# An antibody Fv against a LexA-type DNA-binding domain

The binder covers one face of a helix and the loop that follows it, reaching across to an arginine-bearing stretch nearby. This surface belongs to a LexA repressor DNA-binding domain-containing protein from Peptoclostridium litorale. All structures and changes in binding described here come from computation, not measurement.

Target: MADDVKEYEITSLESQMLEYIRECQQVYCCSPTQREIGCRVDRCVSIVNRHLKKLENAGILKLRGVRRIEVVSASGDRKIRND

Starting Fv: VH: DVQLQESGPSLVKPSQTLSLTCSVTGDSVTKQVWSWIRKFPGNRLEYMGYVSFSGSTRYNPSLKSRISITRDTSKNQYYLDLNSVTTEDTATYYCANTGNGYWGQGTLVTVSA VL: DIVLTQSPATLSVTPGNSVSLSCRASQSVEYALHWYQQKSHESPRLLIKATDERVSGIPSRFSGSGSGTDFTLSINSVETEDFGMYFCQQAGQFPVTFGGGTKLEIK

The two are predicted to dock like this:
């Protein structure tokens, strides 16, 4: 049953990443690189990439290229998972 | 329809603090990133800083510790405080969310004795 | 800070002709270069973001190109409403910085 799939719960790290992406879009009119996200959230690029792909698979964002991250839905409406 | 409007004094004496208010309508001040930008005589623009969703701030290093950006969620306003002004701070000040294209009309602040 | 040098400082043009405005960055900003228009007594208006992405509602006669350090705003068949100041802005590095502007005026 497709309707028993739980809505993806955004982790605290992922919430920080989404906040920074939206901040960059509103300040800089473009998205940060994955490396810049890593510097902001104190994680290596591989961990950032893994979480960005999880968010994309959940339909929360689309990865369209370097500095081209489209946020599909606002993270502020989603439950944040502790840890 | 998001609208921004600056308010505050048009004349400030040197060494005083320049304080401006931006009134936001059409959205909550906590749901966007809000900036201050100024335009000097001679058309030079300077990005001063912003306050983000959580209330955290980032400031242009050229302003060092003179700048403070704060907000009041109950009034749906955010503020600029620029300490120890000199005549070089004479400019038109804009409140803005540049990524979404929201700008106030701008307010000219003259710093003179 | 990244310095943006706009040229020319003033560009005189007859309506109907096409123009190109230049913005050069002191170091690479990749594609993070934006163009604003500001007419007298108005706030800046974003025209082009990320080098070549025209903002919704901006006429198709405006286009952007470039990468790295060299960027161009092109206005095809200038109209009388297009006269005013044009600024480039980089967002490759904080603090974001602006060019000194190009004044587009009637010839």
């Amino acid at each position: 049953m497709a309707d028993d799939v739980k809505e993806y719960e955004i982790t605290s790290l992922e919430s920080q990443m989404l906040e920074y992406i939206r901040e960059c879009q509103q300040v800089y009119c473009c998205s940060p690189t994955q490396r810049e996200i890593g510097c902001r959230v104190d994680r290596c690029v591989s961990i950032v990439n893994r979480h960005l792909k999880k968010l994309e698979n959940a339909g929360i964002l689309k990865l369209r290229g370097v500095r081209r991250i489209e946020v599909v839905s606002a993270s502020g409406d989603r439950k944040i998972r502790n840890d | 329809d998001v609208q921004l409007q600056e308010s505050g004094p048009s004349l400030v004496k040197p060494s005083q603090t320049l304080s401006l208010t931006c009134s936001v309508t059409g959205d909550s001040v906590t749901k966007q990133v809000w900036s201050w930008i100024r335009k000097f005589p001679g058309n030079r623009l300077e990005y001063m800083g912003y306050v983000s969703f959580s209330g955290s701030t980032r400031y242009n290093p050229s302003l060092k510790s003179r700048i403070s950006i704060t907000r009041d969620t109950s009034k749906n306003q955010y503020y600029l405080d620029l300490n120890s002004v000199t005549t070089e701070d004479t400019a038109t000040y804009y409140c803005a969310n540049t990524g979404n294209g929201y700008w106030g009309q701008g307010t000219l602040v003259t710093v003179s004795a | 800070d990244i310095v943006l040098t706009q040229s020319p400082a003033t560009l005189s043009v007859t309506p109907g002709n096409s123009v190109s405005l230049s913005c050069r960055a002191s170091q690479s900003v990749e594609y993070a270069l934006h163009w604003y228009q500001q007419k007298s007594h108005e706030s800046p208006r974003l025209l082009i973001k990320a080098t070549d992405e025209r903002v919704s509602g901006i006429p198709s006669r405006f286009s952007g190109s470039g990468s790295g350090t060299d960027f161009t705003l092109s206005i095809n068949s200038v109209e009388t409403e297009d006269f005013g100041m044009y600024f480039c802005q980089q967002a490759g590095q904080f603090p974001v910085t602006f060019g000194g502007g190009t004044k587009l005026e009637i010839k």

Numbering runs sequentially along each chain, without an antibody numbering scheme. Each trial modifies the incumbent, the best design so far, and is compared with it.

## The light-chain edge and the target helix

If light Glu30Gln is tested, it should come out level with the incumbent. This CDR-L1 position trades a salt bridge with target Arg67 for a backbone hydrogen bond to the same residue, and a little packing appears elsewhere. The charge seems dispensable, and Glu30 stays.

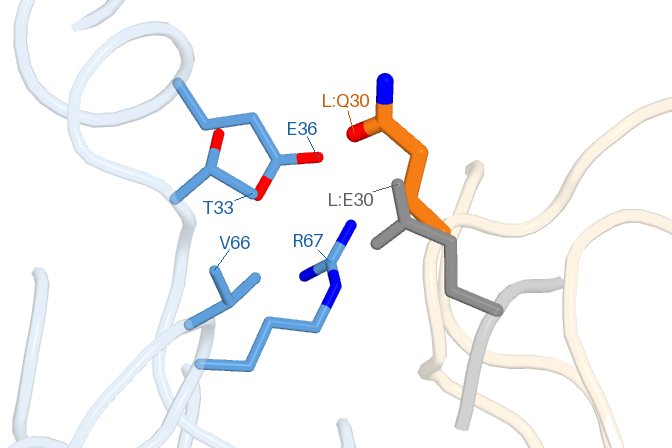
Light Glu30Gln near target Val66 and Arg67, with the old side chain gray, the new one orange and target residues blue. The close-ups each come from a single predicted structure, whose polar contacts are dashed; the text goes by what most predictions agree on, which may be fewer bonds.

With heavy Asn97Tyr + Thr98Glu, the binder is predicted to hold the target less strongly. Both original CDR-H3 residues hydrogen-bond to target Gln26, Thr98 through the target backbone. The variant cannot be placed reliably, so its contacts are unknown. Added bulk or charge could be responsible, and the pair is dropped.

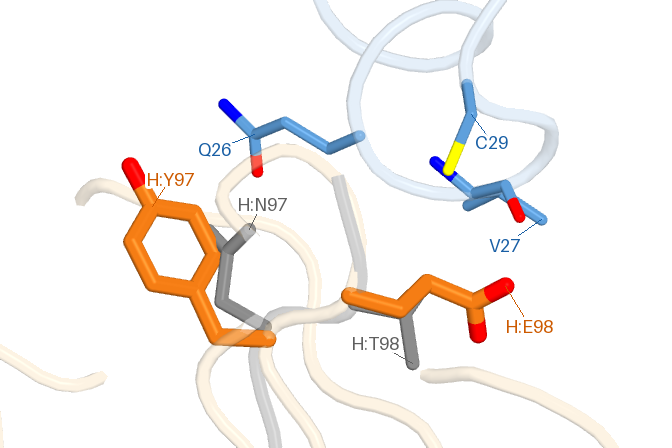
Heavy Asn97Tyr + Thr98Glu beside target Gln26, Val27 and Cys29.

The heavy Ser52Thr + Thr98Ile variant engages the target more strongly than the incumbent in the model. In CDR-H2, Thr52 rests against target Glu23, where serine made a hydrogen bond. Ile98 gives up the bond to target Gln26 and lies against target Val27 and Cys29, plausible partners for a branched hydrocarbon. Light Asp52 also gains a salt bridge to target Arg68, and light Gln89 a hydrogen bond to the backbone of target Tyr28. Neither change can be credited alone, and both carry forward.

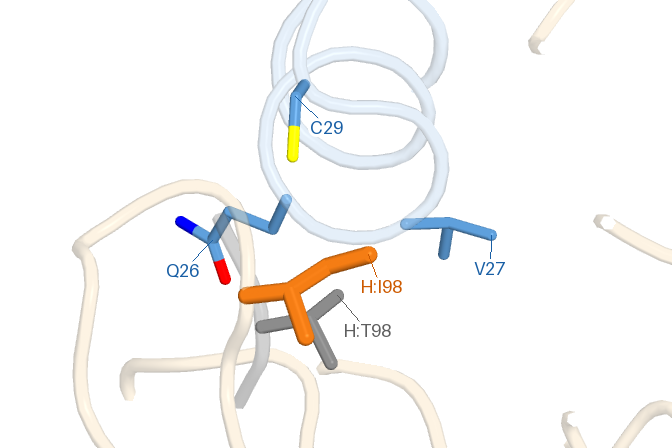
Heavy Thr98Ile beside target Gln26, Val27 and Cys29.

Today's trial is heavy Tyr50Lys + Phe53Trp. Predicted call: greatly reduces binding. Lys50 replaces tyrosine's hydrogen bond and packing at target Glu23 with a salt bridge, while still touching target Val27. Trp53 adds a hydrogen bond to target Glu19 but leaves target Gln26. Heavy Arg58 and light Gln89 lose their bonds to target Tyr28. The new polar contacts apparently cannot make up for a disturbed fit, and the incumbent stands.

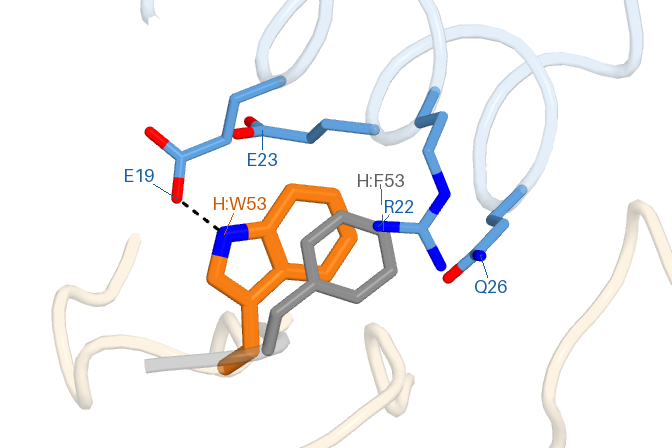
Heavy Phe53Trp beside target Glu19, Arg22, Glu23 and Gln26.

If heavy Asn97Asp is tested, it should finish far behind the incumbent. Asparagine hydrogen-bonds to target Gln26 and sits snugly against it, whereas aspartate only grazes it. Neighboring heavy Ile98 loses its packing too. The shapes are similar, so the likely cost is removing a hydrogen-bond donor and putting a charge in a sheltered spot. Asn97 stays.

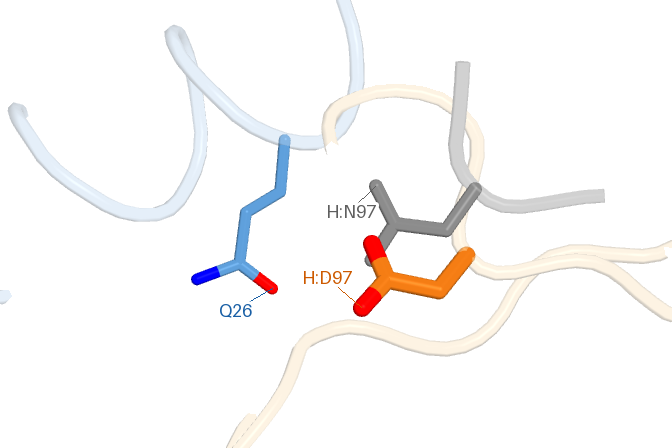
Heavy Asn97Asp beside target Gln26.

## The CDR3 loops

Changed by light Ala91Trp, the binder is expected to bind less strongly. Alanine touches target Tyr28, and tryptophan extends that contact to target Cys30 and Arg67. However, heavy Ile98 leaves target Val27, and the links from light Asp52 and Gln89 break. The large ring may wedge the surfaces apart, and it is not kept.

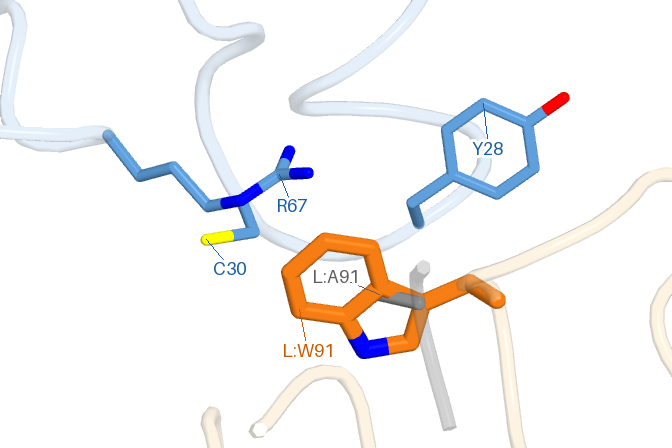
Light Ala91Trp beside target Tyr28, Cys30 and Arg67.

The light Ala91Ile + Gln93Val variant has about the same computed binding as the incumbent. Ile91 reaches the same target residues as tryptophan did, while Val93 loses glutamine's faint contact with target Tyr28. Gains and losses elsewhere appear to balance. Position 91 may tolerate moderate bulk, though the paired change leaves this uncertain. Neither is adopted.

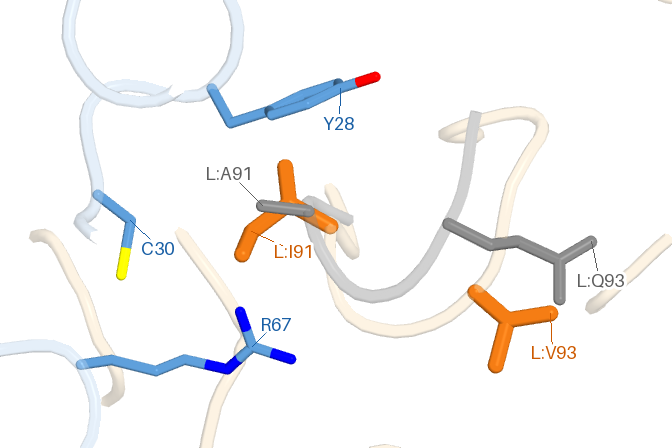
Light Ala91Ile + Gln93Val near target Tyr28, Cys30 and Arg67.

Next comes light Gly92Leu. Predicted call: enhances binding. Glycine and leucine both merely brush target Arg67, so the contacts do not explain the gain. Replacing a flexible glycine might steady CDR-L3, but that is conjecture. Leu92 joins the incumbent.

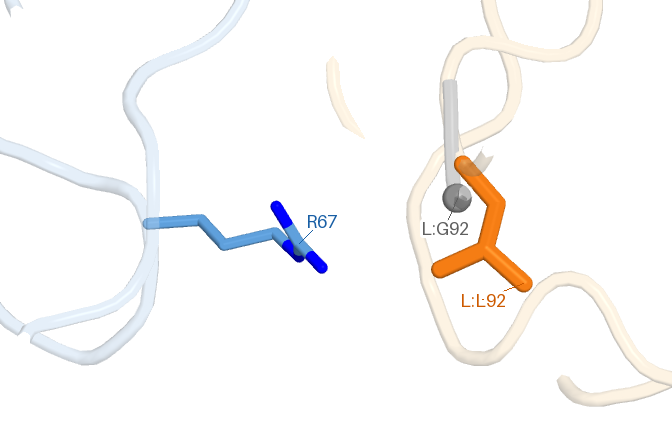
Light Gly92Leu near target Arg67.

Heavy Asn100Phe, if tested, should come out even with the incumbent. The ring packs against target Gln26, which asparagine hardly reaches. Meanwhile heavy Tyr47 loses target Val27, and light His34 and Gln89 lose hydrogen bonds to the target backbone. These effects may cancel, and Asn100 stays.

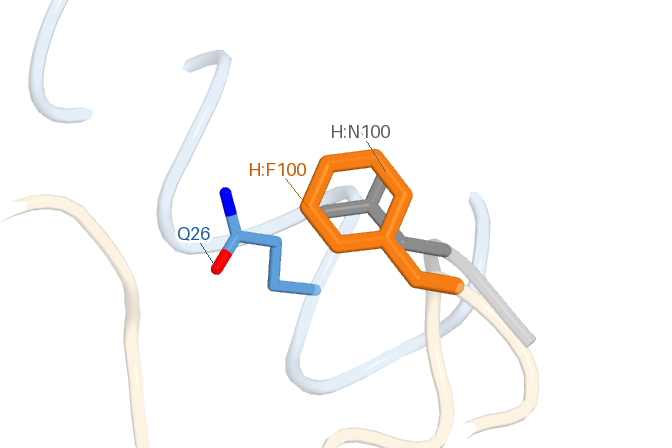
Heavy Asn100Phe beside target Gln26.

## The CDR1 loops and their surroundings

If the binder takes heavy Gln32Asp + Ile98Asn, its predicted binding weakens. Asp32 turns a hydrogen bond with target Arg22 into a salt bridge and still bonds to target Gln26. Asn98 exchanges packing on target Val27 and Cys29 for a hydrogen bond to the Val27 backbone, and several light-chain contacts fade. Lost nonpolar packing is a plausible cause, although the changes are not separated. Both are discarded.

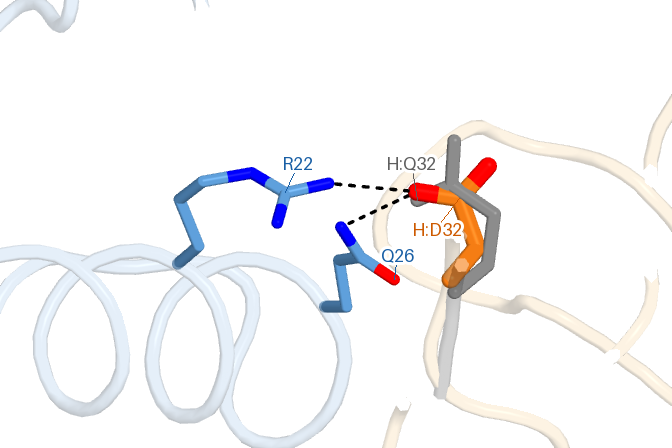
Heavy Gln32Asp beside target Arg22 and Gln26.

The light Ala32Leu variant is modelled as binding more strongly than the incumbent. Alanine has no lasting target contact, but leucine reaches target Arg67, whose long aliphatic stem can support nonpolar packing. This seems to outweigh losing the contact of heavy Tyr47 with target Val27 and the bonds from light His34 and Gln89 to the backbone of target Cys29 and Tyr28, respectively. Leu32 carries forward.

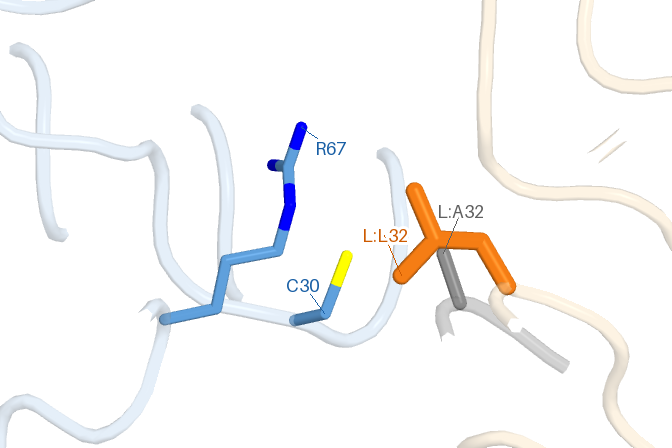
Light Ala32Leu beside target Cys30 and Arg67.

Today brings light Tyr31Leu. Predicted call: leaves binding about the same. Tyrosine only skims target Val66 and Arg67, and leucine makes no persistent contact. There is probably little to lose here, and Tyr31 stays.

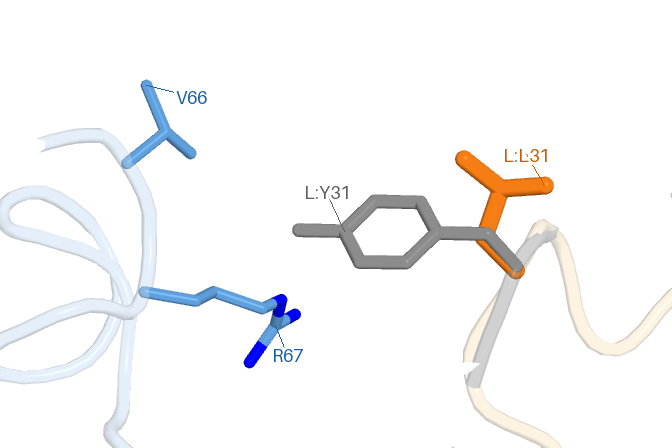
Light Tyr31Leu near target Val66 and Arg67.

## The aromatic contacts of CDR-L3 and CDR-H2

If light Phe94Tyr is tested, it should roughly match the incumbent. Either ring packs against target Val27 and Tyr28, and the added hydroxyl finds no target partner. Heavy Tyr47 regains target Val27 without evident benefit. Phe94 stays.

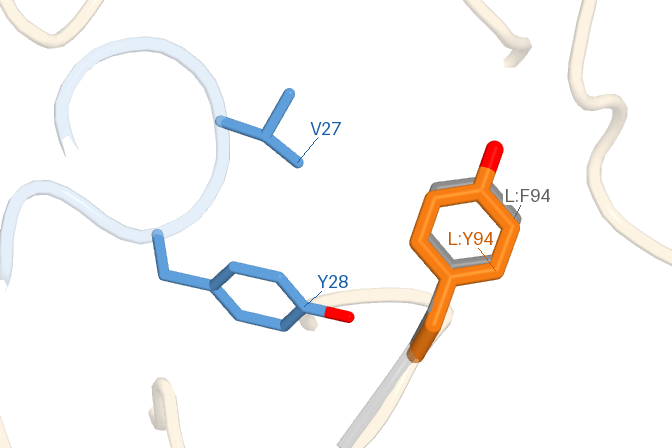
Light Phe94Tyr beside target Val27 and Tyr28.

With heavy Tyr50Leu, the binder is expected to hold the target less strongly. Leucine keeps the contact with target Val27 but loses both the hydrogen bond and the packing at target Glu23, which heavy Thr52 also stops touching. Tyrosine appears to suit this spot by offering a ring and a hydroxyl together, and it is retained.

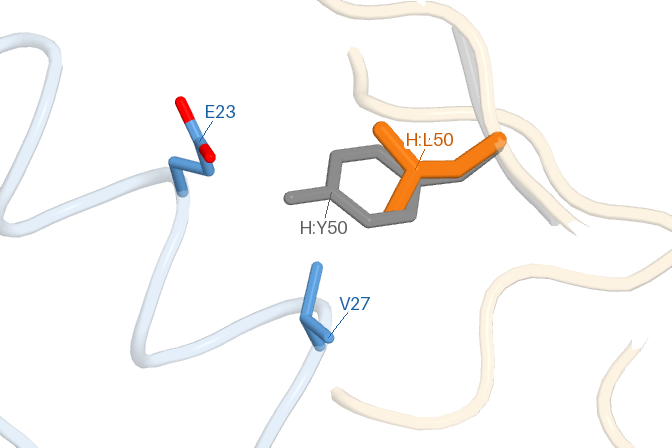
Heavy Tyr50Leu beside target Glu23 and Val27.

The heavy Phe53His + light Phe94Tyr variant has weaker predicted binding than the incumbent. Heavy Phe53 lies across target Glu19, Arg22 and Glu23, whereas the smaller, more polar histidine scarcely reaches Glu19. Heavy Gln32 loses its bond to target Arg22, although heavy Lys31 gains a salt bridge to target Asp77. Light Tyr94 packs as before and is neutral on its own, which points to histidine as the cause. The pair is not kept.

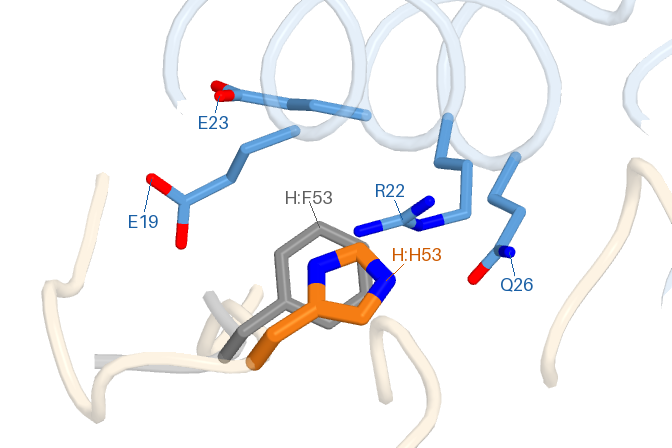
Heavy Phe53His near target Glu19, Arg22, Glu23 and Gln26.

## The whole interface

The best design carries heavy Ser52Thr + Thr98Ile and light Ala32Leu + Gly92Leu. It is predicted to bind far better than the starting Fv, with a confidently modelled interface.

Final Fv: VH: DVQLQESGPSLVKPSQTLSLTCSVTGDSVTKQVWSWIRKFPGNRLEYMGYVTFSGSTRYNPSLKSRISITRDTSKNQYYLDLNSVTTEDTATYYCANIGNGYWGQGTLVTVSA VL: DIVLTQSPATLSVTPGNSVSLSCRASQSVEYLLHWYQQKSHESPRLLIKATDERVSGIPSRFSGSGSGTDFTLSINSVETEDFGMYFCQQALQFPVTFGGGTKLEIK

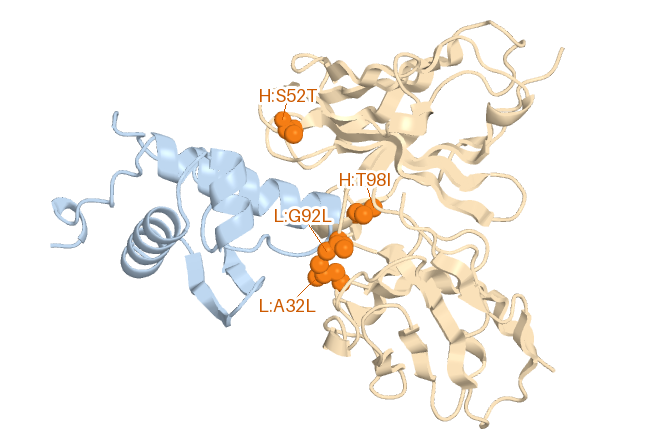
The final complex, with the target pale blue, the binder pale orange and side chains that differ from the start as orange spheres.

The predictions favor neutral hydrogen bonding around target Gln26, supplied by heavy Gln32 and Asn97 and the backbones of heavy Val33 and Gly99. Along the helix they favor tyrosine at heavy 50, against target Glu23, and phenylalanine at heavy 53, across target Glu19, Arg22 and Glu23. Heavy Ile98, covering target Val27 and Cys29, is favored together with heavy Thr52.

Target Tyr28 is held by hydrogen bonds from heavy Arg58 and light His34, and by packing from light Ala91, Val96 and an aromatic ring at light 94. Near target Arg67, the predictions favor leucine at light 32 and, for less clear reasons, at light 92, while light Glu53 pairs with target Arg68.

They disfavor aspartate at heavy 97, tryptophan at light 91, and replacing the CDR-H2 rings with the residues tried. Designs with glutamate or asparagine at heavy 98, or with new salt bridges to the helix, also fare worse, though always alongside another change.